Engineer: The target is a bacterial UPF0033 domain-containing protein, possibly just one domain of it: MVWNSDSHYSNTSSGNNATGHDLECDLRGLRCPMNWVRAKVWLETLPAGSVVRLRLDDARGARELPRAAEAEGYAVLDVVHDAKANEWQILLEK

The starting binder is a nanobody, numbered sequentially rather than by an antibody scheme: QVQLVESGGGLVQVGGSLRLSCVVSGSTIDFSIMGWYRQAPGKRREMVADIMDDGLMMYAGSVKGRFTISRDNAKKTSYLQMNNVKPEDTGVYYCRLYKGTEYWGQGTQVTVSS

A model of the two together, with the target as the first chain:
Amino acid sequence: MVWNSDSHYSNTSSGNNATGHDLECDLRGLRCPMNWVRAKVWLETLPAGSVVRLRLDDARGARELPRAAEAEGYAVLDVVHDAKANEWQILLEK
Amino acid sequence: QVQLVESGGGLVQVGGSLRLSCVVSGSTIDFSIMGWYRQAPGKRREMVADIMDDGLMMYAGSVKGRFTISRDNAKKTSYLQMNNVKPEDTGVYYCRLYKGTEYWGQGTQVTVSS
């Protein structure tokens, strides 16, 4: 899937092909640290190499989740702020 | 023993709809992730959708907006509503339960015809 609205975010090109095979998890409505806590529970069930897109509406979570994910060994591929939608999108690889 | 029994598979025309069900027996489903995976001939099994016990949902990009996962905890059942199906949706659909470890159903065939 290509996520390209009013941000610099472009088509995902890492372990996913251009057809939008990445997985999406909608974490809007959850606050830091619970948004990462819930995402991590799910991510631990996925095979290595999975590419996921997390949607957040928590500014603190958007700053802290990438750091927490990197500390746990996930690659942070992109962080996009869509101000019109009042959300952040974080692209991770397990 | 934990058992997952899928139902609802079959033949469906392009653009049509189909609803899959998966009933869990032999376990509670609190603190679990229920999901649907699929495998087309010659391809790897891929995640279609997951739903956590609190209703948090995850979707593959290829089905977002067309498929909806849900669960009824009282019935220990998950559902996959497949709308606007496409030929690439053809495959064997497997129910998955993750509770401490993973459990799989036997799969149900979905075939999308033109």

Where does it sit?

Analyst: It covers a helix bearing the target's R38, V41, W42 and T45, and a neighbouring strand and loops around D22 to L27. CDR2 makes most of the contacts. All structures and binding outcomes here are computed estimates, not measurements.

Engineer: Each step mutates the best design so far, the reference. Take D50V with R96Q. The binder's D50, in CDR2, hydrogen-bonds to and rests against the target's W42, while R96, in CDR3, hydrogen-bonds to the backbone of the target's T45. Is this variant going to bind worse?

Analyst: Yes, far worse by prediction, with no reliable pose. Valine cannot make D50's hydrogen bond, and glutamine is shorter than arginine and uncharged. Either could be responsible.

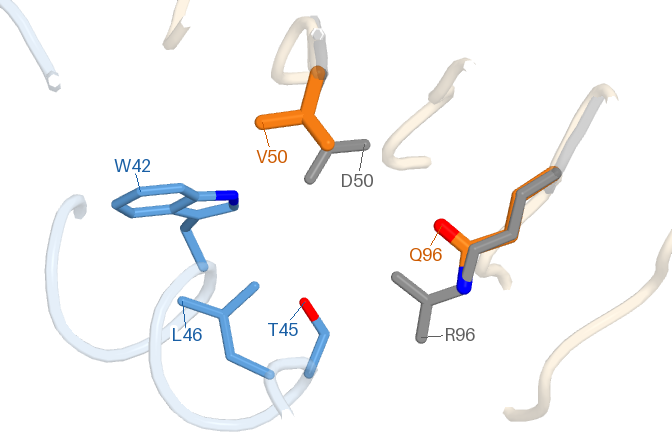
D50V and R96Q overlaid on the reference pose near W42, T45 and L46, with old side chains gray, new ones orange and target residues blue. The close-ups each come from a single predicted structure, whose polar contacts are dashed; the text goes by what most predictions agree on, which may be fewer bonds.

Engineer: What affinity change is expected for R96L alone, at that same link to the target's T45?

Analyst: A large predicted decrease, and the placement becomes uncertain. Leucine's side chain cannot donate a hydrogen bond, so that polar link probably matters.

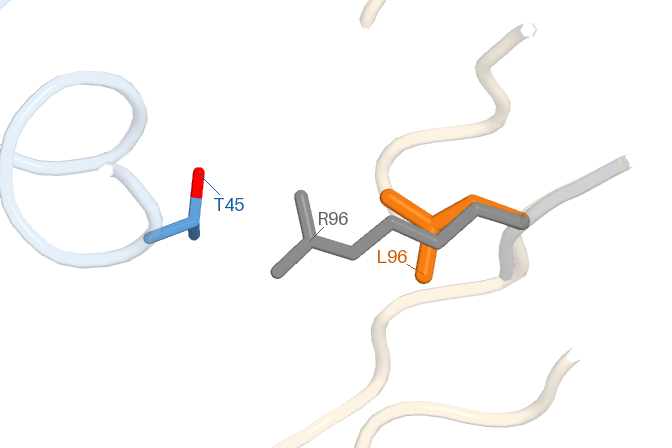
R96L overlaid on the reference pose beside the target's T45.

Engineer: The binder's M58, in CDR2, lies against the target's C25 and W42. Would M58F improve our hit?

Analyst: No, it is a major predicted setback, without a dependable pose. A broad aromatic ring may not fit between strand and helix where methionine can bend.

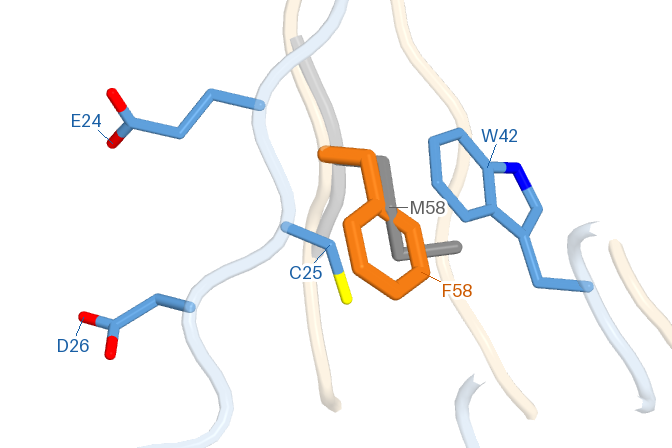
M58F overlaid on the reference pose near the target's E24, C25, D26 and W42.

Engineer: The binder's Y59, also in CDR2, makes a backbone-to-backbone hydrogen bond with the target's E24. Will Y59F bind worse?

Analyst: No, about equally in the prediction, so we keep tyrosine. The pose moves, but the bond survives, suggesting that the hydroxyl is dispensable.

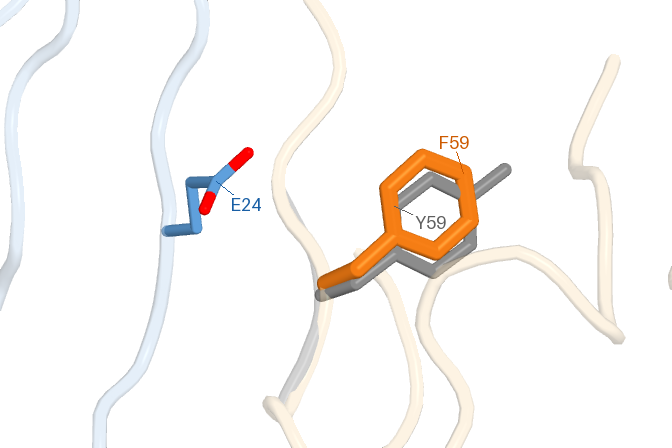
Y59F beside the target's E24.

Engineer: The binder's I33, in CDR1, touches the target's W42, and R96 holds T45. What change is expected from I33Y with R96N?

Analyst: A steep decrease in predicted affinity, with no clear binding mode. Tyrosine may crowd W42 and asparagine may fall short of T45, but the effects cannot be separated.

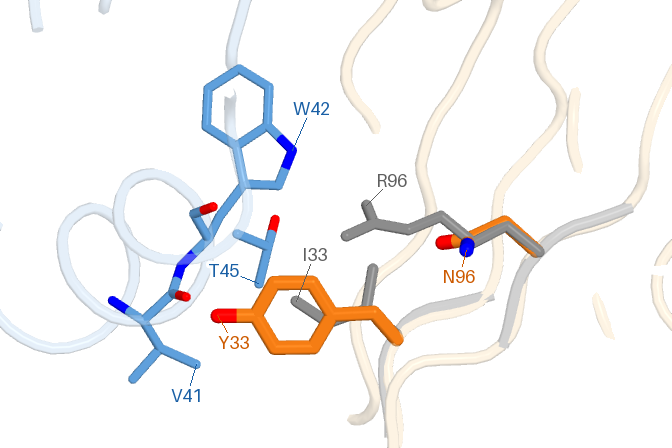
I33Y and R96N overlaid on the reference pose near the target's V41, W42 and T45.

Engineer: The binder's D54, in CDR2, forms a salt bridge with the target's R38. Would switching to D54W help?

Analyst: No, the prediction is much poorer and the pose unreliable. Tryptophan removes a negative charge beside arginine and adds bulk, and both could hurt.

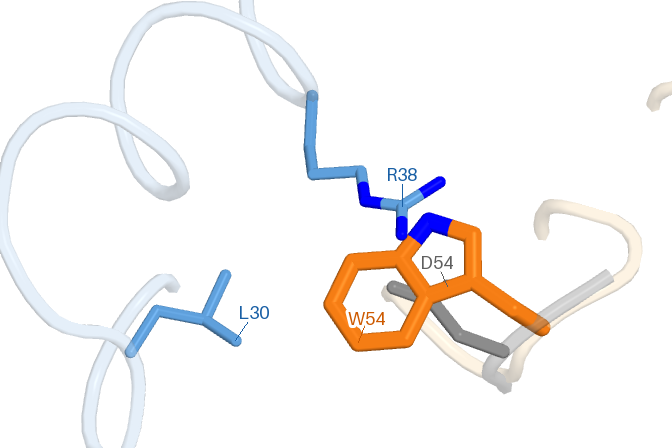
D54W near the target's L30 and R38.

Engineer: The binder's L56, in CDR2, contacts the target's C25 and L27. Is L56I going to bind worse?

Analyst: No, it is predicted to bind better and becomes the reference. The pose adjusts, and I56 meets the target's L27, L30 and R38, while the binder's M57 gains a backbone-to-backbone hydrogen bond with the target's D26. Isoleucine branches nearer the backbone than leucine, which may suit both this greasy patch and an extended chain.

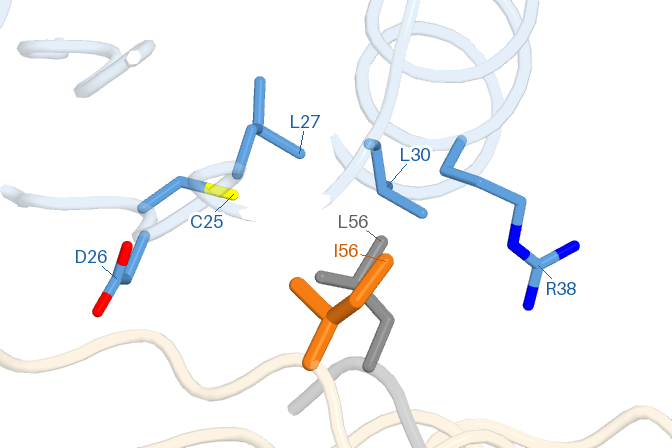
L56I among the target's C25, D26, L27, L30 and R38.

Engineer: The binder's M34, in CDR1, has no consistent target contact, and M58 now touches the target's E24, C25 and W42. What is expected from M34I with M58P?

Analyst: An increase in predicted affinity, so both mutations join L56I in the reference. I34 makes no lasting contact, and P58 sits against C25 and W42. As the pose shifts, the binder's M52 reaches W42 and R96 adds a hydrogen bond to T45, although the I56 contact with L30 and the M57 bond to D26 disappear. Proline's compact ring may fit snugly and stiffen the chain, but I34 could contribute indirectly.

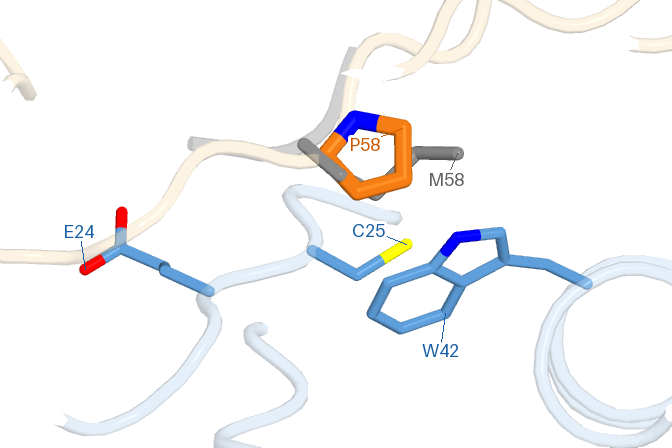
M58P near the target's E24, C25 and W42.

Engineer: The binder's Y59 still pairs with the target's E24 backbone, and R96 bonds to T45 twice. Would Y59H with R96Q be an improvement?

Analyst: No, a severe predicted setback, with no trustworthy pose. Losing arginine could explain it, given R96L, so this says little about histidine.

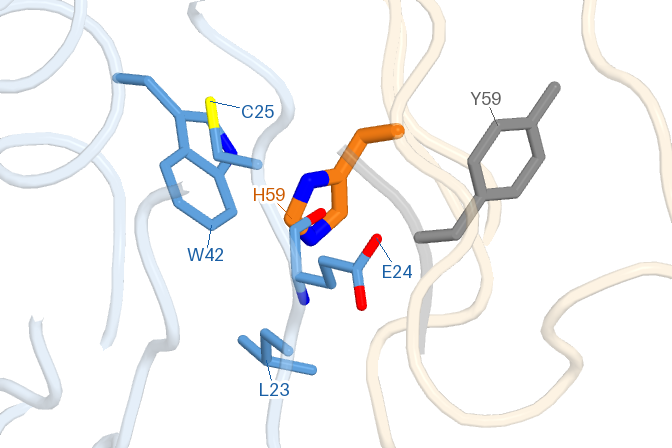
Y59H overlaid on the reference pose near the target's L23, E24, C25 and W42.

Engineer: The binder's I56 touches the target's L27 and R38, and Y98, in CDR3, leans on the target's T45. Will I56G with Y98W bind worse?

Analyst: Yes, much worse as modelled, and no convincing complex emerges. Glycine removes a packing side chain and loosens the backbone, while tryptophan needs more room. Neither can be blamed alone.

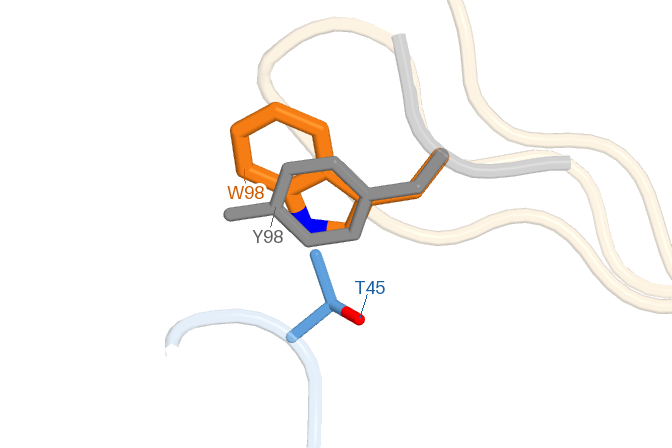
Y98W overlaid on the reference pose beside the target's T45.

Engineer: Back at the binder's Y59 and its backbone bond to the target's E24, what should we expect from Y59E?

Analyst: A large drop in computed affinity, with the pose unresolved. Glutamate can make the same backbone bond, so the side chain is the likely problem. It may repel the acidic E24, or lack support that the tyrosine and phenylalanine rings provide.

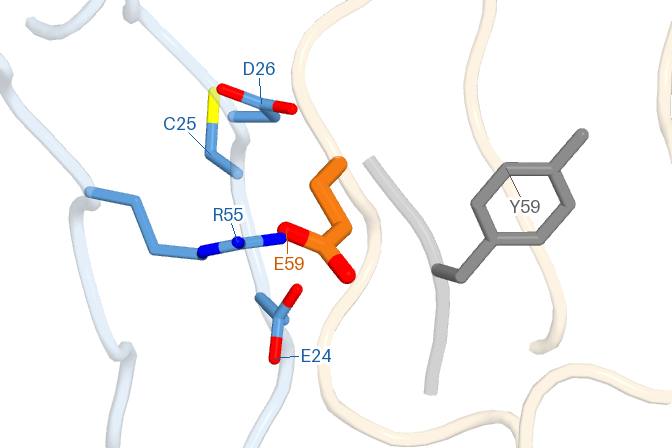
Y59E overlaid on the reference pose near the target's E24, C25, D26 and R55.

Engineer: Would Y98D, replacing the binder's ring against the target's T45, give us a better hit?

Analyst: No, it is predicted to fall far behind, with no settled placement. Short, charged aspartate probably cannot cover threonine's methyl group as a ring can.

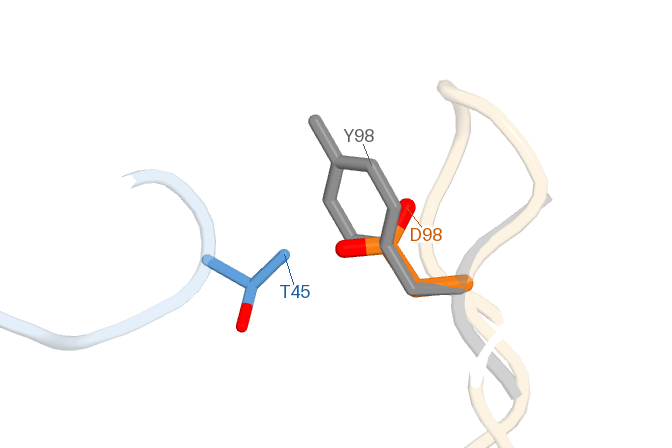
Y98D overlaid on the reference pose beside the target's T45.

Engineer: R96K keeps the charge at the binder position that bonds twice to the target's T45. Will it bind worse?

Analyst: Yes, worse in the prediction. Lysine retains the bond to the T45 backbone but loses the other. Arginine's forked tip can donate in several directions, which probably makes the difference.

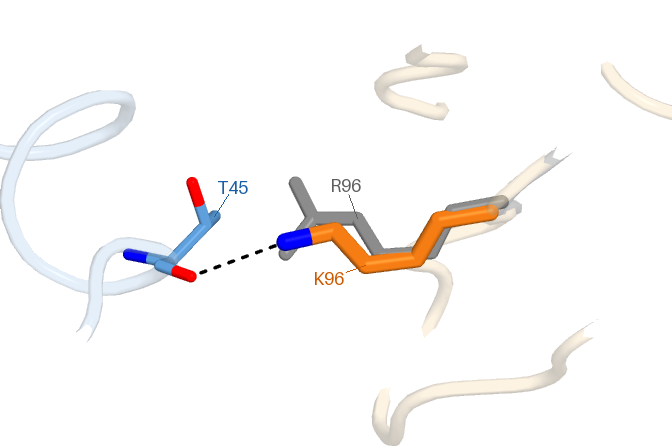
R96K beside the target's T45.

Engineer: The binder's I29, in CDR1, has no regular target contact, while M52, in CDR2, touches the target's R38, V41 and W42. What is expected from I29L with M52I?

Analyst: A sharp predicted decrease, without a credible pose. Isoleucine may lack methionine's reach across the helix, though I29L could also disturb CDR1.

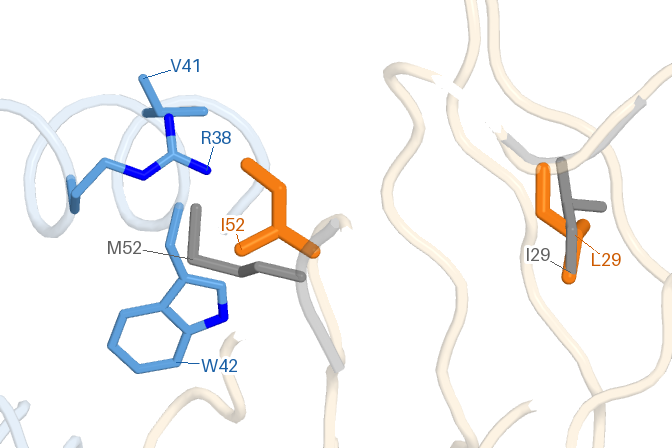
M52I and I29L overlaid on the reference pose, with the target's R38, V41 and W42.

Engineer: The binder's I56 meets the target's L27 and R38, and P58 meets C25 and W42. Would reverting both, with I56L and P58M, improve things?

Analyst: No, it is a large predicted setback. L56 touches only C25, while M58 keeps C25 and W42. The binder's I33 picks up T45, but M52 loses R38 and W42, and R96 loses its second bond. Since I34 is still present, the advantage seems to depend on I56 and P58 as a pair, perhaps through how they seat the other residues.

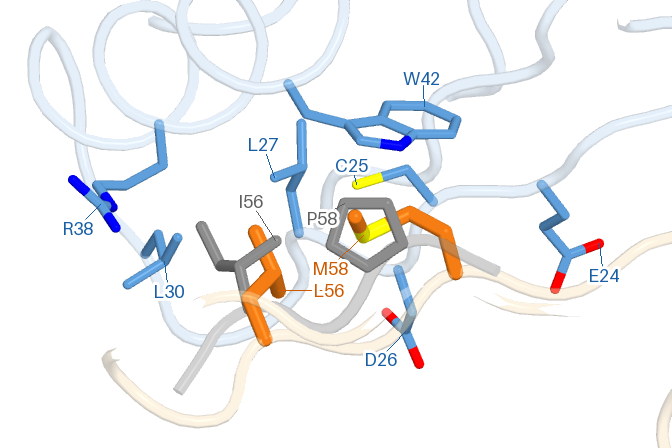
I56L and P58M among the target's E24, C25, D26, L27, L30, R38 and W42.

Engineer: Returning to the binder's Y98 against the target's T45, is Y98R going to bind worse?

Analyst: Yes, it is modelled as weaker. The pose shifts, yet arginine still touches T45, so the contacts alone do not explain the loss. Its long chain may offer more cover than aspartate but less than a ring.

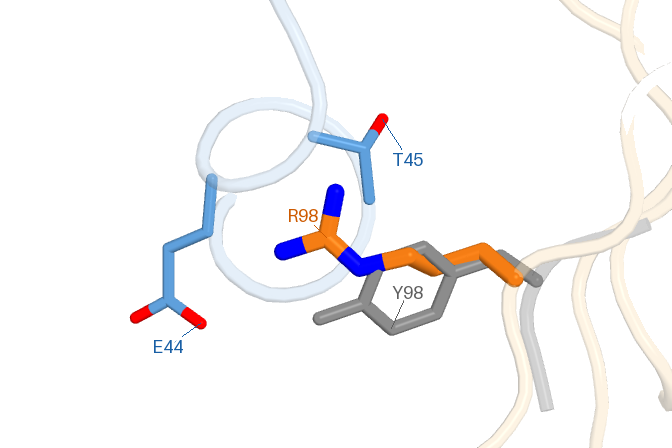
Y98R near the target's E44 and T45.

Engineer: What affinity change is expected for I33F, where the binder's isoleucine rests on the target's W42?

Analyst: A large predicted decrease, with the pose in doubt. Phenylalanine is still hydrophobic, so size or shape is the likelier problem. That also fits the earlier variant containing I33Y.

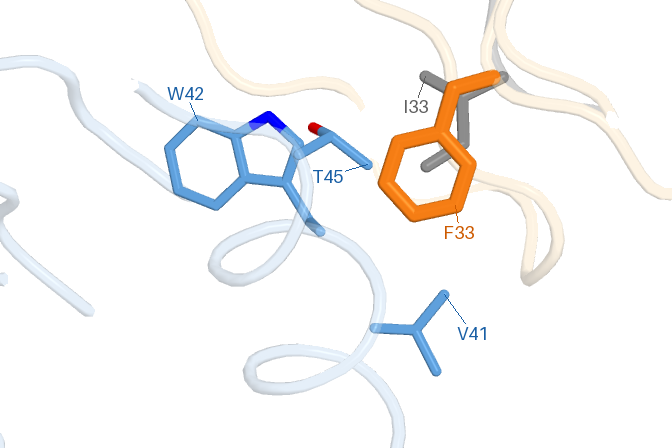
I33F overlaid on the reference pose near the target's V41, W42 and T45.

Engineer: The binder's D54 pairs with the target's R38, and Y98 rests on T45. Would D54I with Y98F improve our hit?

Analyst: No, it is far poorer by prediction and has no secure pose. Losing the salt bridge is a plausible cause, as with D54W, but an effect of the missing tyrosine hydroxyl cannot be excluded.

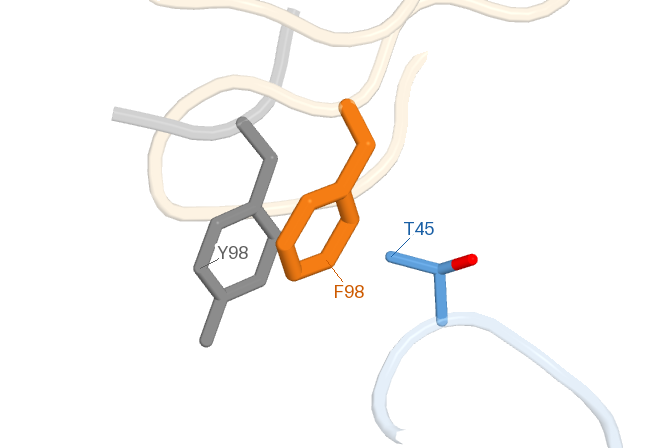
Y98F beside the target's T45.

Engineer: Which design comes out best overall?

Analyst: The one carrying M34I, L56I and M58P, which is predicted to bind far better than the start, with a confidently modelled interface: QVQLVESGGGLVQVGGSLRLSCVVSGSTIDFSIIGWYRQAPGKRREMVADIMDDGIMPYAGSVKGRFTISRDNAKKTSYLQMNNVKPEDTGVYYCRLYKGTEYWGQGTQVTVSS

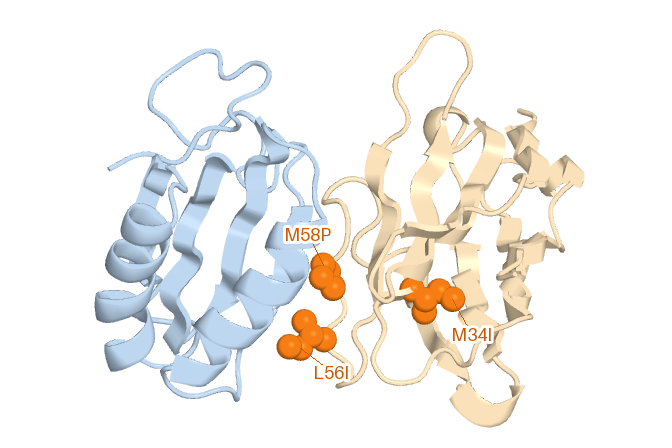
The final complex, with the target pale blue, the binder pale orange and side chains that differ from the start as orange spheres.

Engineer: So what does this target want from a binder?

Analyst: The predictions favor close, nonbulky packing around the target's W42, supplied by the binder's I33, M47, M52 and P58, with a hydrogen bond from D50. Phenylalanine at 33 or 58 is disfavored, and the best design pairs P58 with the branched I56 against the target's L27 and R38.

That R38 is met by two binder acids, D53 and D54, and both variants that replace D54 fare badly. At the target's T45, the predictions favor arginine at binder position 96 for hydrogen bonding and tyrosine at 98 for packing. Lysine is only a partial substitute at 96, and leucine there or a charged residue at 98 is best avoided.

Along the strand, the binder's Y59 and G61 make backbone bonds to the target's E24 and D22, and the binder's K64 forms a salt bridge with E24. Position 59 appears to accept tyrosine or phenylalanine but not glutamate. Binder positions 47, 53, 61 and 64 are never varied, so their roles rest on modelled contacts alone.